# Swap by swap: a nanobody against a MazF family target

The target is a *Limosilactobacillus* protein from a MazF family toxin-antitoxin system.

Target sequence: MRTNQIYTAYVSWGLDGKRRPVLIVEDKNKNVFCYRITSKYKNKSERIKKNYFPLMDWKIEGLDKQSYIDVGDIIKLSKEHVSFRLVGELSIRDIEALVEFIRNRYEI

Starting nanobody, numbered sequentially along the chain: EVQLVESGGGLVQPGGSLRLSCAASGFIDFSRQVIGWVRRAPGKGEELVAYIDLFDDSTDYADSVKGRFTISADISKNTAYLQMNSLRVEDTAVYYCAKGRPFNPPDYDHWGQGTLVTVSS

Folding the sequences together gives this model.
Amino acid sequence: MRTNQIYTAYVSWGLDGKRRPVLIVEDKNKNVFCYRITSKYKNKSERIKKNYFPLMDWKIEGLDKQSYIDVGDIIKLSKEHVSFRLVGELSIRDIEALVEFIRNRYEI
Amino acid sequence: EVQLVESGGGLVQPGGSLRLSCAASGFIDFSRQVIGWVRRAPGKGEELVAYIDLFDDSTDYADSVKGRFTISADISKNTAYLQMNSLRVEDTAVYYCAKGRPFNPPDYDHWGQGTLVTVSS
Repeated sequence: MRTNQIYTAYVSWGLDGKRRPVLIVEDKNKNVFCYRITSKYKNKSERIKKNYFPLMDWKIEGLDKQSYIDVGDIIKLSKEHVSFRLVGELSIRDIEALVEFIRNRYEI
Repeated sequence: EVQLVESGGGLVQPGGSLRLSCAASGFIDFSRQVIGWVRRAPGKGEELVAYIDLFDDSTDYADSVKGRFTISADISKNTAYLQMNSLRVEDTAVYYCAKGRPFNPPDYDHWGQGTLVTVSS
């Protein structure tokens, strides 16, 4: 997996489970580090919303509705237990905007 | 420290309803958590009956409870709920609220004390 690709990730807890989109940050050894992607924005606190990057090109990036990347919470997923399916990759302008968004979060 | 406190259990007749609550505290951000309901019945191991991923509001249910149980949450109250309808004798168990991680099995390091549900004539 490559940085800035979008995959769906799936695991079942003994139930049917559900595929959910993730942005690949780093594929390292047996693990993948990623940001979670969601269309559920409205019900979050304002503090949490400050970490949600709005994708501009979500349609050509392989998503079916306006989606946000939560850059405030990087997660580690096991390749052994999690099933990944490639959906798309970030556009160049979304990559550039995302880098700026992350940088501005860090700087006071 | 993380705490999960279940309530709402009790004695109910078959066909009845109960609503369980899971009050959470000590999370930095409850809206990023996965909350699951697990039950233990005599002679059986643990059964995950429902979960909710608060990040995207996705839910899932065990086949044994589909159509009868509904999991939900109120993020402003840091509380998850299990609405149990059309209860059957085989639903008799101690119900636990457990913290999970996205895309992983439930993490039993953080779970509540349990609440007893008894379904009996």

All structures and binding outcomes here are computed predictions, not assay measurements.

## D57E

D57E, in CDR2, gives a better predicted binder and becomes the current lead. Aspartate only grazes target K40 and N43, while glutamate rests against K40 and hydrogen-bonds to N43. The charge is unchanged, so the extra reach probably helps.

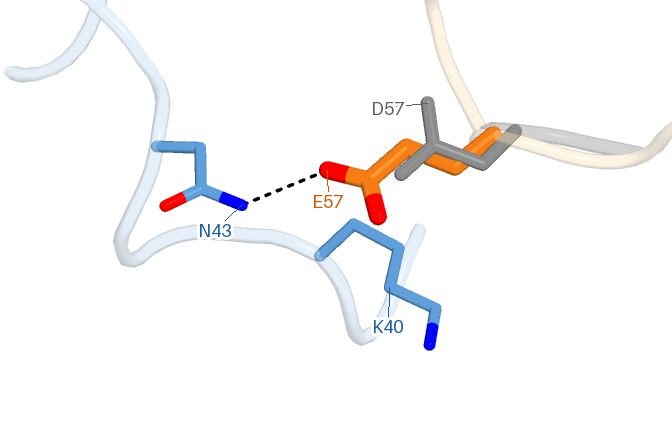
D57E near target K40 and N43, with the old side chain gray, the new one orange and target residues blue. Dashes in these pictures mark polar contacts in a single prediction; the discussion ignores those that don't recur across predictions.

## I28M+D29W+T59Y

I28M+D29W+T59Y is a far poorer predicted binder, with no reliable pose. In the current lead's CDR1, I28 hydrogen-bonds to target R47 through its backbone, and D29 forms a salt bridge with it. CDR2's T59 only brushes target K18. Trading the salt bridge for a bulky ring may hurt, but no swap is isolated.

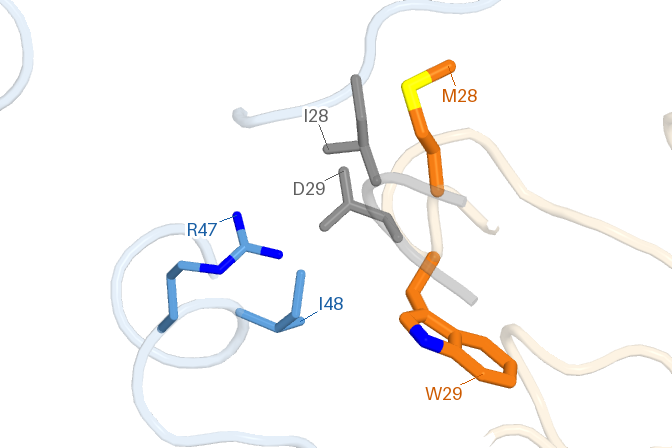
D29W and I28M, laid onto the earlier pose beside target R47 and I48.

## V34F+P105M

V34F+P105M leaves predicted binding about level and is not kept. In CDR1, F34 loses valine's contact with target W13, while in CDR3, M105 meets W13 instead of proline's partner, target V11. The changes may offset each other.

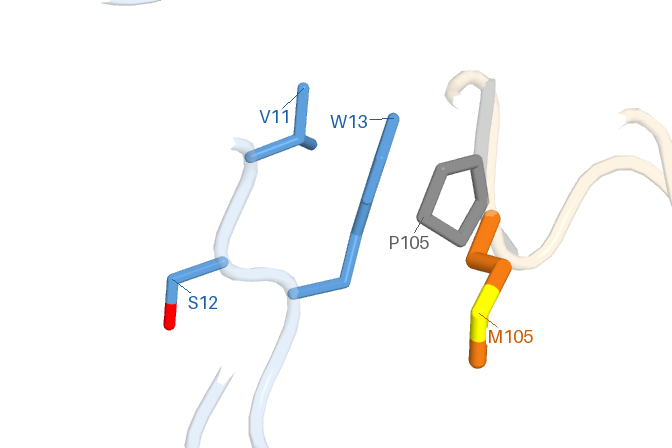
P105M beside target V11, S12 and W13.

## S31E+V34M+N104F

With S31E+V34M+N104F, the candidate is a better predicted binder, and all three swaps carry forward. In CDR1, S31 lies against target K44, whereas E31 hydrogen-bonds to target S45's backbone and side chain and touches I48. M34 retains the contact with target W13, and CDR3 position 104 stays peripheral. The new hydrogen bonds could explain the gain, though the swaps are not separated.

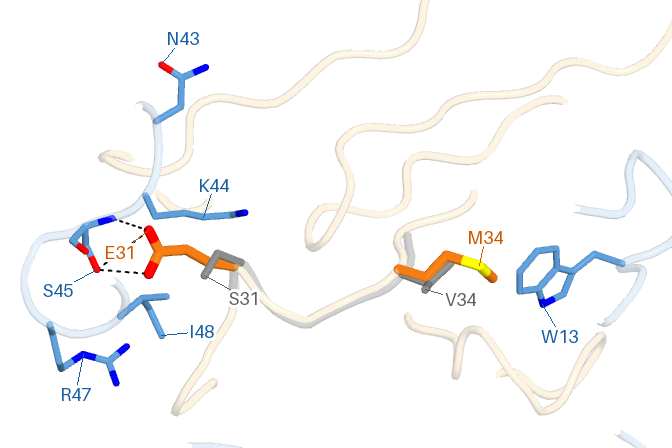
S31E and V34M with target W13, K44, S45 and I48.

## E57D

Reverting with E57D makes a poorer predicted binder, so glutamate stays. The shorter side chain falls away from target K40, supporting the idea that reach matters here.

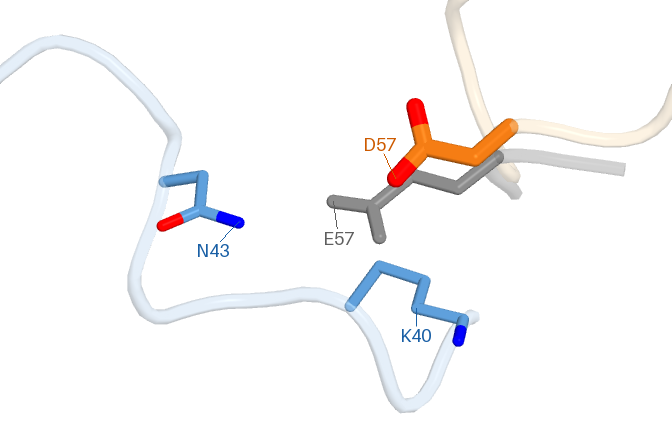
E57D near target K40 and N43.

## R32W+Y51F

R32W+Y51F yields a far poorer predicted binder that cannot be placed with confidence. In the current lead, CDR1's R32 pairs with target D70 and touches D73, while CDR2's Y51 lies against target W13 and L15. Removing a positive charge from an acidic patch is a plausible cause, but losing the tyrosine hydroxyl could also contribute.

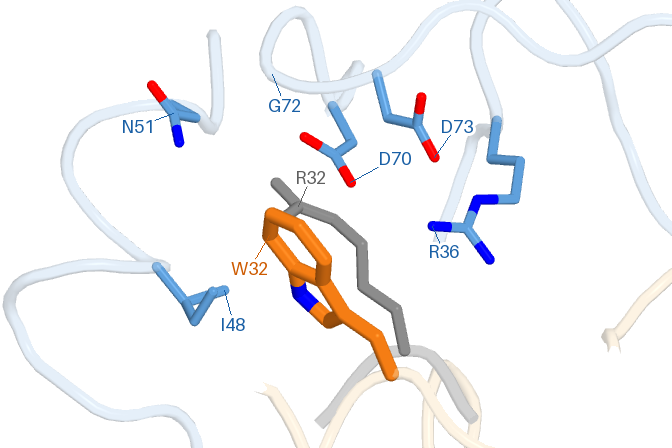
R32W among target R36, I48, D70 and D73.

## R32K

On its own, R32K is a comparable predicted binder and is not adopted. Lysine keeps the salt bridge to target D70, adds one to D73 and touches I48. It also gives up a backbone hydrogen bond to target R36 and sits near that residue's positive charge, which may cancel the gains.

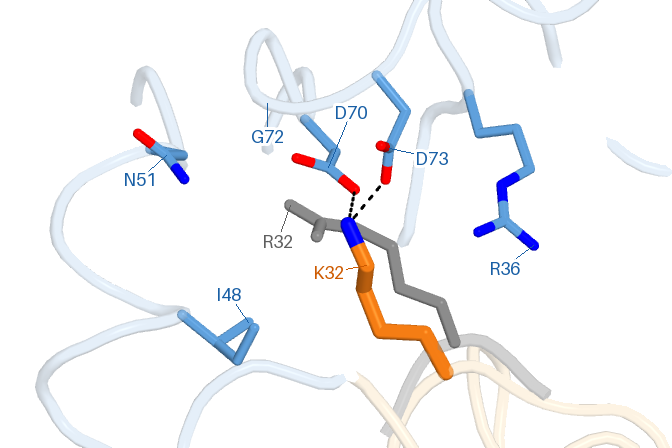
R32K among target R36, I48, D70 and D73.

## R32K+F103G

Predicted binding hardly moves with R32K+F103G, so the current lead stands. K32 again bridges both target aspartates. In CDR3, glycine gives up the phenylalanine's packing against target A9, V11, R20, I75 and L77, and makes a backbone hydrogen bond with target S12. Despite its broad contact, the ring appears dispensable.

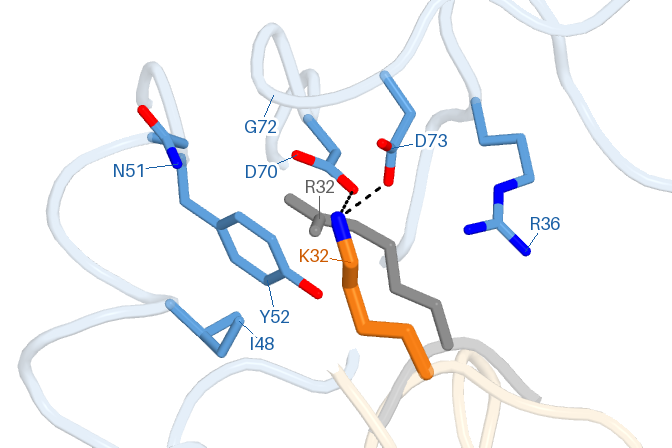
R32K with target R36, Y52, D70 and D73.

## I28T+R32K+F103G

I28T+R32K+F103G is also a similar predicted binder and is set aside. T28 keeps the hydrogen bond to target R47, which uses the binder's backbone and so need not depend on the side chain. K32 repeats its contacts, while G103 only skims target V11 and S12.

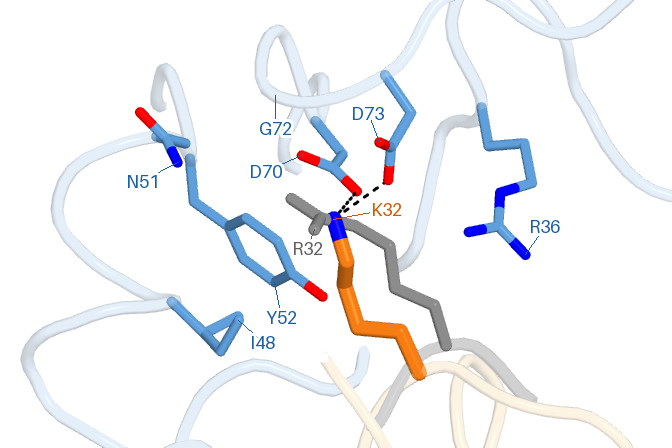
R32K beside target R36, I48, D70 and D73.

## R32K+G100L

A better predicted binder comes from R32K+G100L, which becomes the current lead. K32 bridges target D70 and D73, now without crowding R36's charge. CDR3 position 100 has no stable target contact as either glycine or leucine. Since R32K alone is neutral, leucine seems to help indirectly, perhaps by shaping the loop.

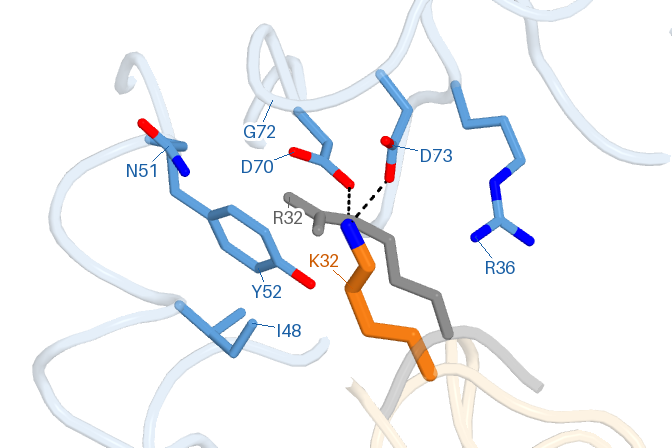
R32K with target R36, I48, D70 and D73.

## P106Q

P106Q, in CDR3, makes little difference to predicted binding and is dropped. Glutamine largely loses proline's contact with target W13. Possibly compensating, binder P102 gains a backbone hydrogen bond to W13, and binder P105 meets target V11.

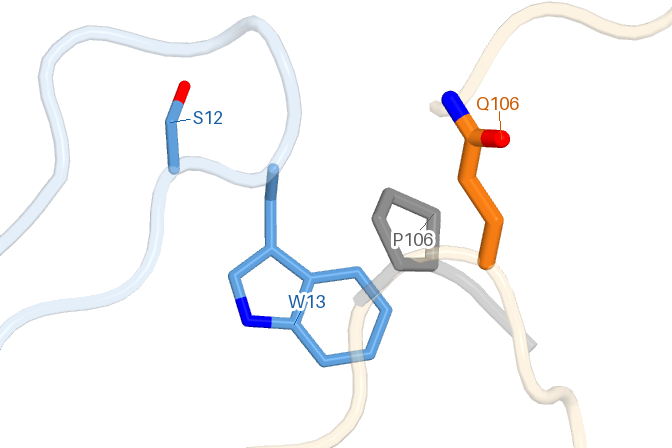
P106Q beside target S12 and W13.

## Y51L+D53W

The CDR2 pair Y51L+D53W produces a far poorer predicted binder. L51 still touches target W13 and L15, but W53 replaces a salt bridge to target R20 with packing, and binder S58 loses contact with target K18. Tryptophan's bulk, the lost charge or the missing tyrosine ring could each be involved.

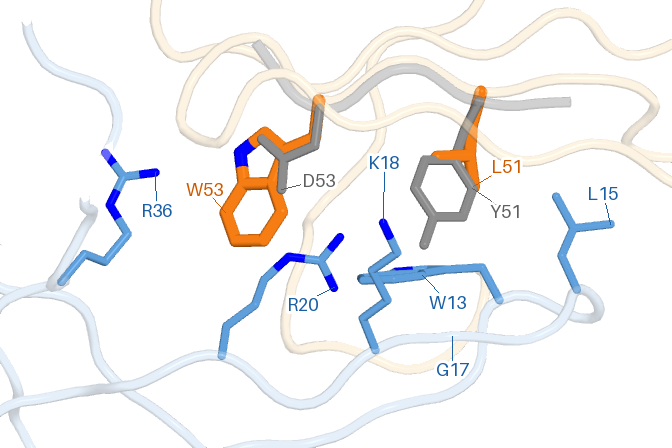
Y51L and D53W with target W13, L15, K18 and R20.

## D53Y

D53Y comes out about even in predicted binding and is not kept. Tyrosine also surrenders the salt bridge, but leans on target R20 and hydrogen-bonds to R36. Lost charge alone is therefore unlikely to explain the previous candidate's large drop.

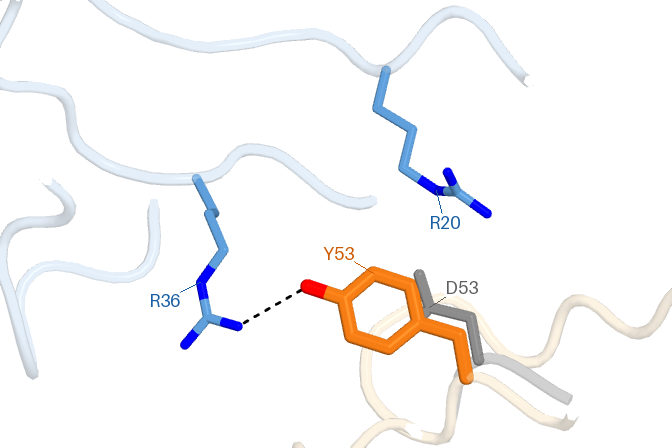
D53Y beside target R20 and R36.

## F55V+F104L+P105L

F55V+F104L+P105L roughly matches the current lead as a predicted binder, without replacing it. In CDR2, the smaller V55 holds on to target R36 and T38 but loses I37 and D70. In CDR3, L104 preserves a backbone hydrogen bond to target W13, and L105 reaches target V11 as well as H81. New salt bridges from binder D53 and D56 to target R36 may balance the lost packing.

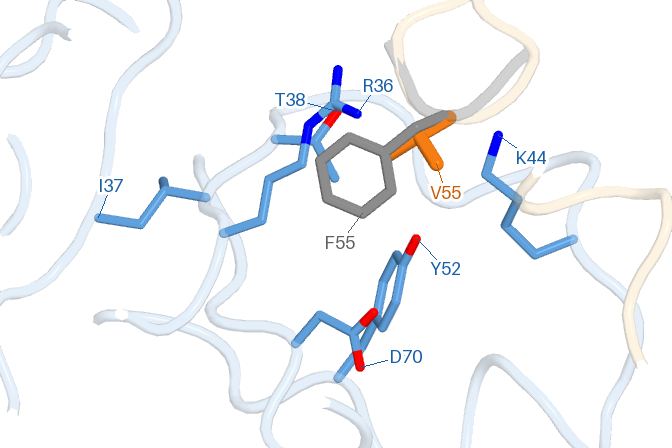
F55V among target R36, I37, T38 and D70.

## K32R+P105G+P106Y

K32R+P105G+P106Y is a poorer predicted binder. Arginine loses the salt bridge to target D73, G105 lets go of target H81, and Y106 touches target G14 as well as W13. Binder D60 also loses its hydrogen bonds to the target backbone at D16 and G17. Removing both prolines may loosen CDR3, but the cost cannot be assigned to one swap.

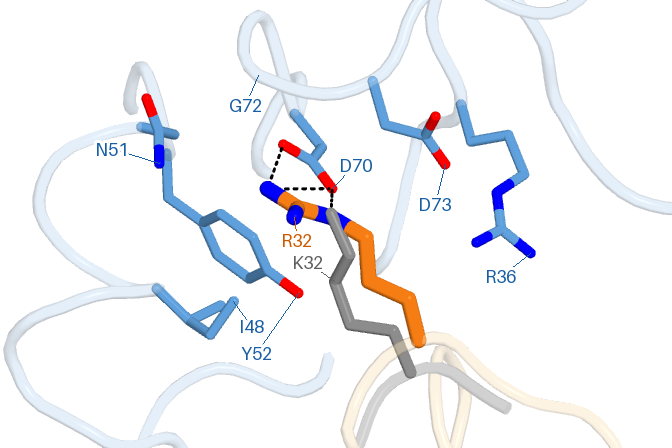
K32R among target R36, I48, D70 and D73.

## I28T+F103G

I28T+F103G gives a better predicted binder and takes over as the current lead. T28 retains the backbone bond to target R47, and G103 makes only glancing contacts where the ring had packed. Elsewhere, binder F104 meets target K76, binder F55 meets target Y52, and binder K32 gains a backbone hydrogen bond to target R36.

Glycine may let the interface settle differently. These swaps were neutral alongside R32K earlier, so their benefit seems to depend on binder L100.

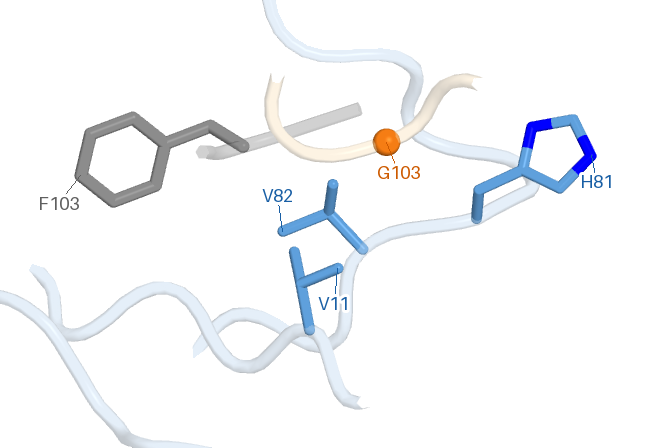
F103G near target V11, H81 and V82, with the old binder laid onto the new pose.

## L100Y

L100Y makes a far poorer predicted binder and is discarded. Leucine only brushes target W13, whereas tyrosine presses against it and hydrogen-bonds to its backbone, so the local contacts do not explain the drop. The larger ring may shift the other loops: binder K32 and Y51 lose hydrogen bonds to target R36 and R20, respectively, and binder F55 leaves target Y52.

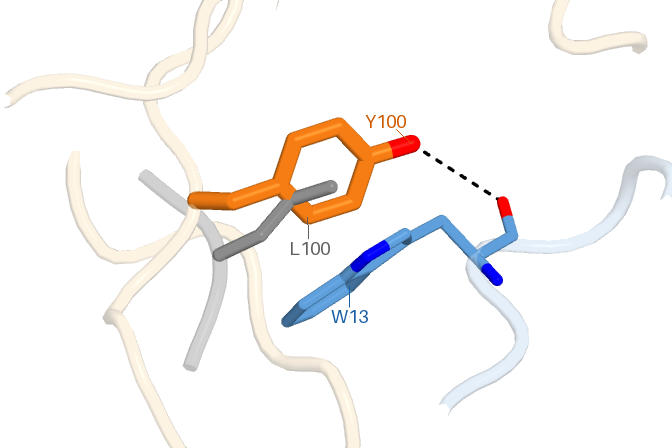
L100Y beside target W13.

## I28T+S31E+R32K+V34M+D57E+G100L+F103G+N104F

The best design overall carries these eight swaps. It is a far better predicted binder than the starting nanobody, and its interface is modelled with confidence.

Final sequence: EVQLVESGGGLVQPGGSLRLSCAASGFTDFEKQMIGWVRRAPGKGEELVAYIDLFDESTDYADSVKGRFTISADISKNTAYLQMNSLRVEDTAVYYCAKLRPGFPPDYDHWGQGTLVTVSS

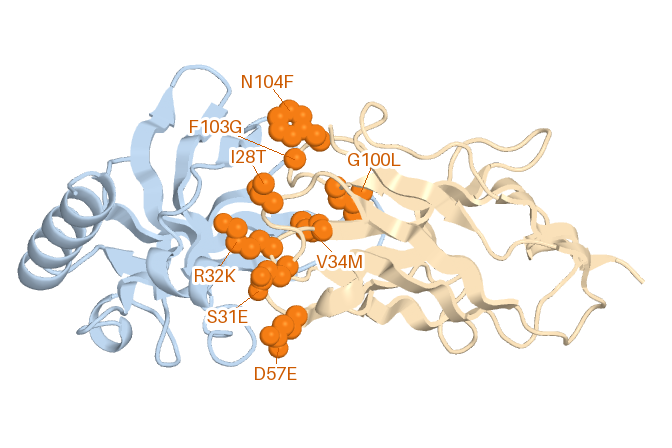
The final complex, with the target pale blue, the binder pale orange and side chains that differ from the start as orange spheres.

## What this target wants

In CDR1, the predictions favor a positive side chain at 32, facing target D70 and D73, with lysine paying off when joined by L100. They also favor E31, which hydrogen-bonds to target S45, in combination with M34 and F104.

In CDR2, glutamate is preferred to aspartate at 57, where it reaches target K40. Binder D53 and D56 face target R20, and F55 covers target R36 to T38, although tyrosine at 53 is tolerated, as is valine at 55 in one combination. Hydrophobic binder residues M34, L48 and Y51 surround target W13.

In CDR3, the predictions favor leucine at 100 with glycine at 103, accompanied by CDR1's T28. They disfavor tyrosine at 100, despite its closer contact with the target. Candidates with tryptophan at 29, 32 or 53, or lacking both prolines at 105 and 106, are also poorer predicted binders, though each carries other swaps that may share the blame.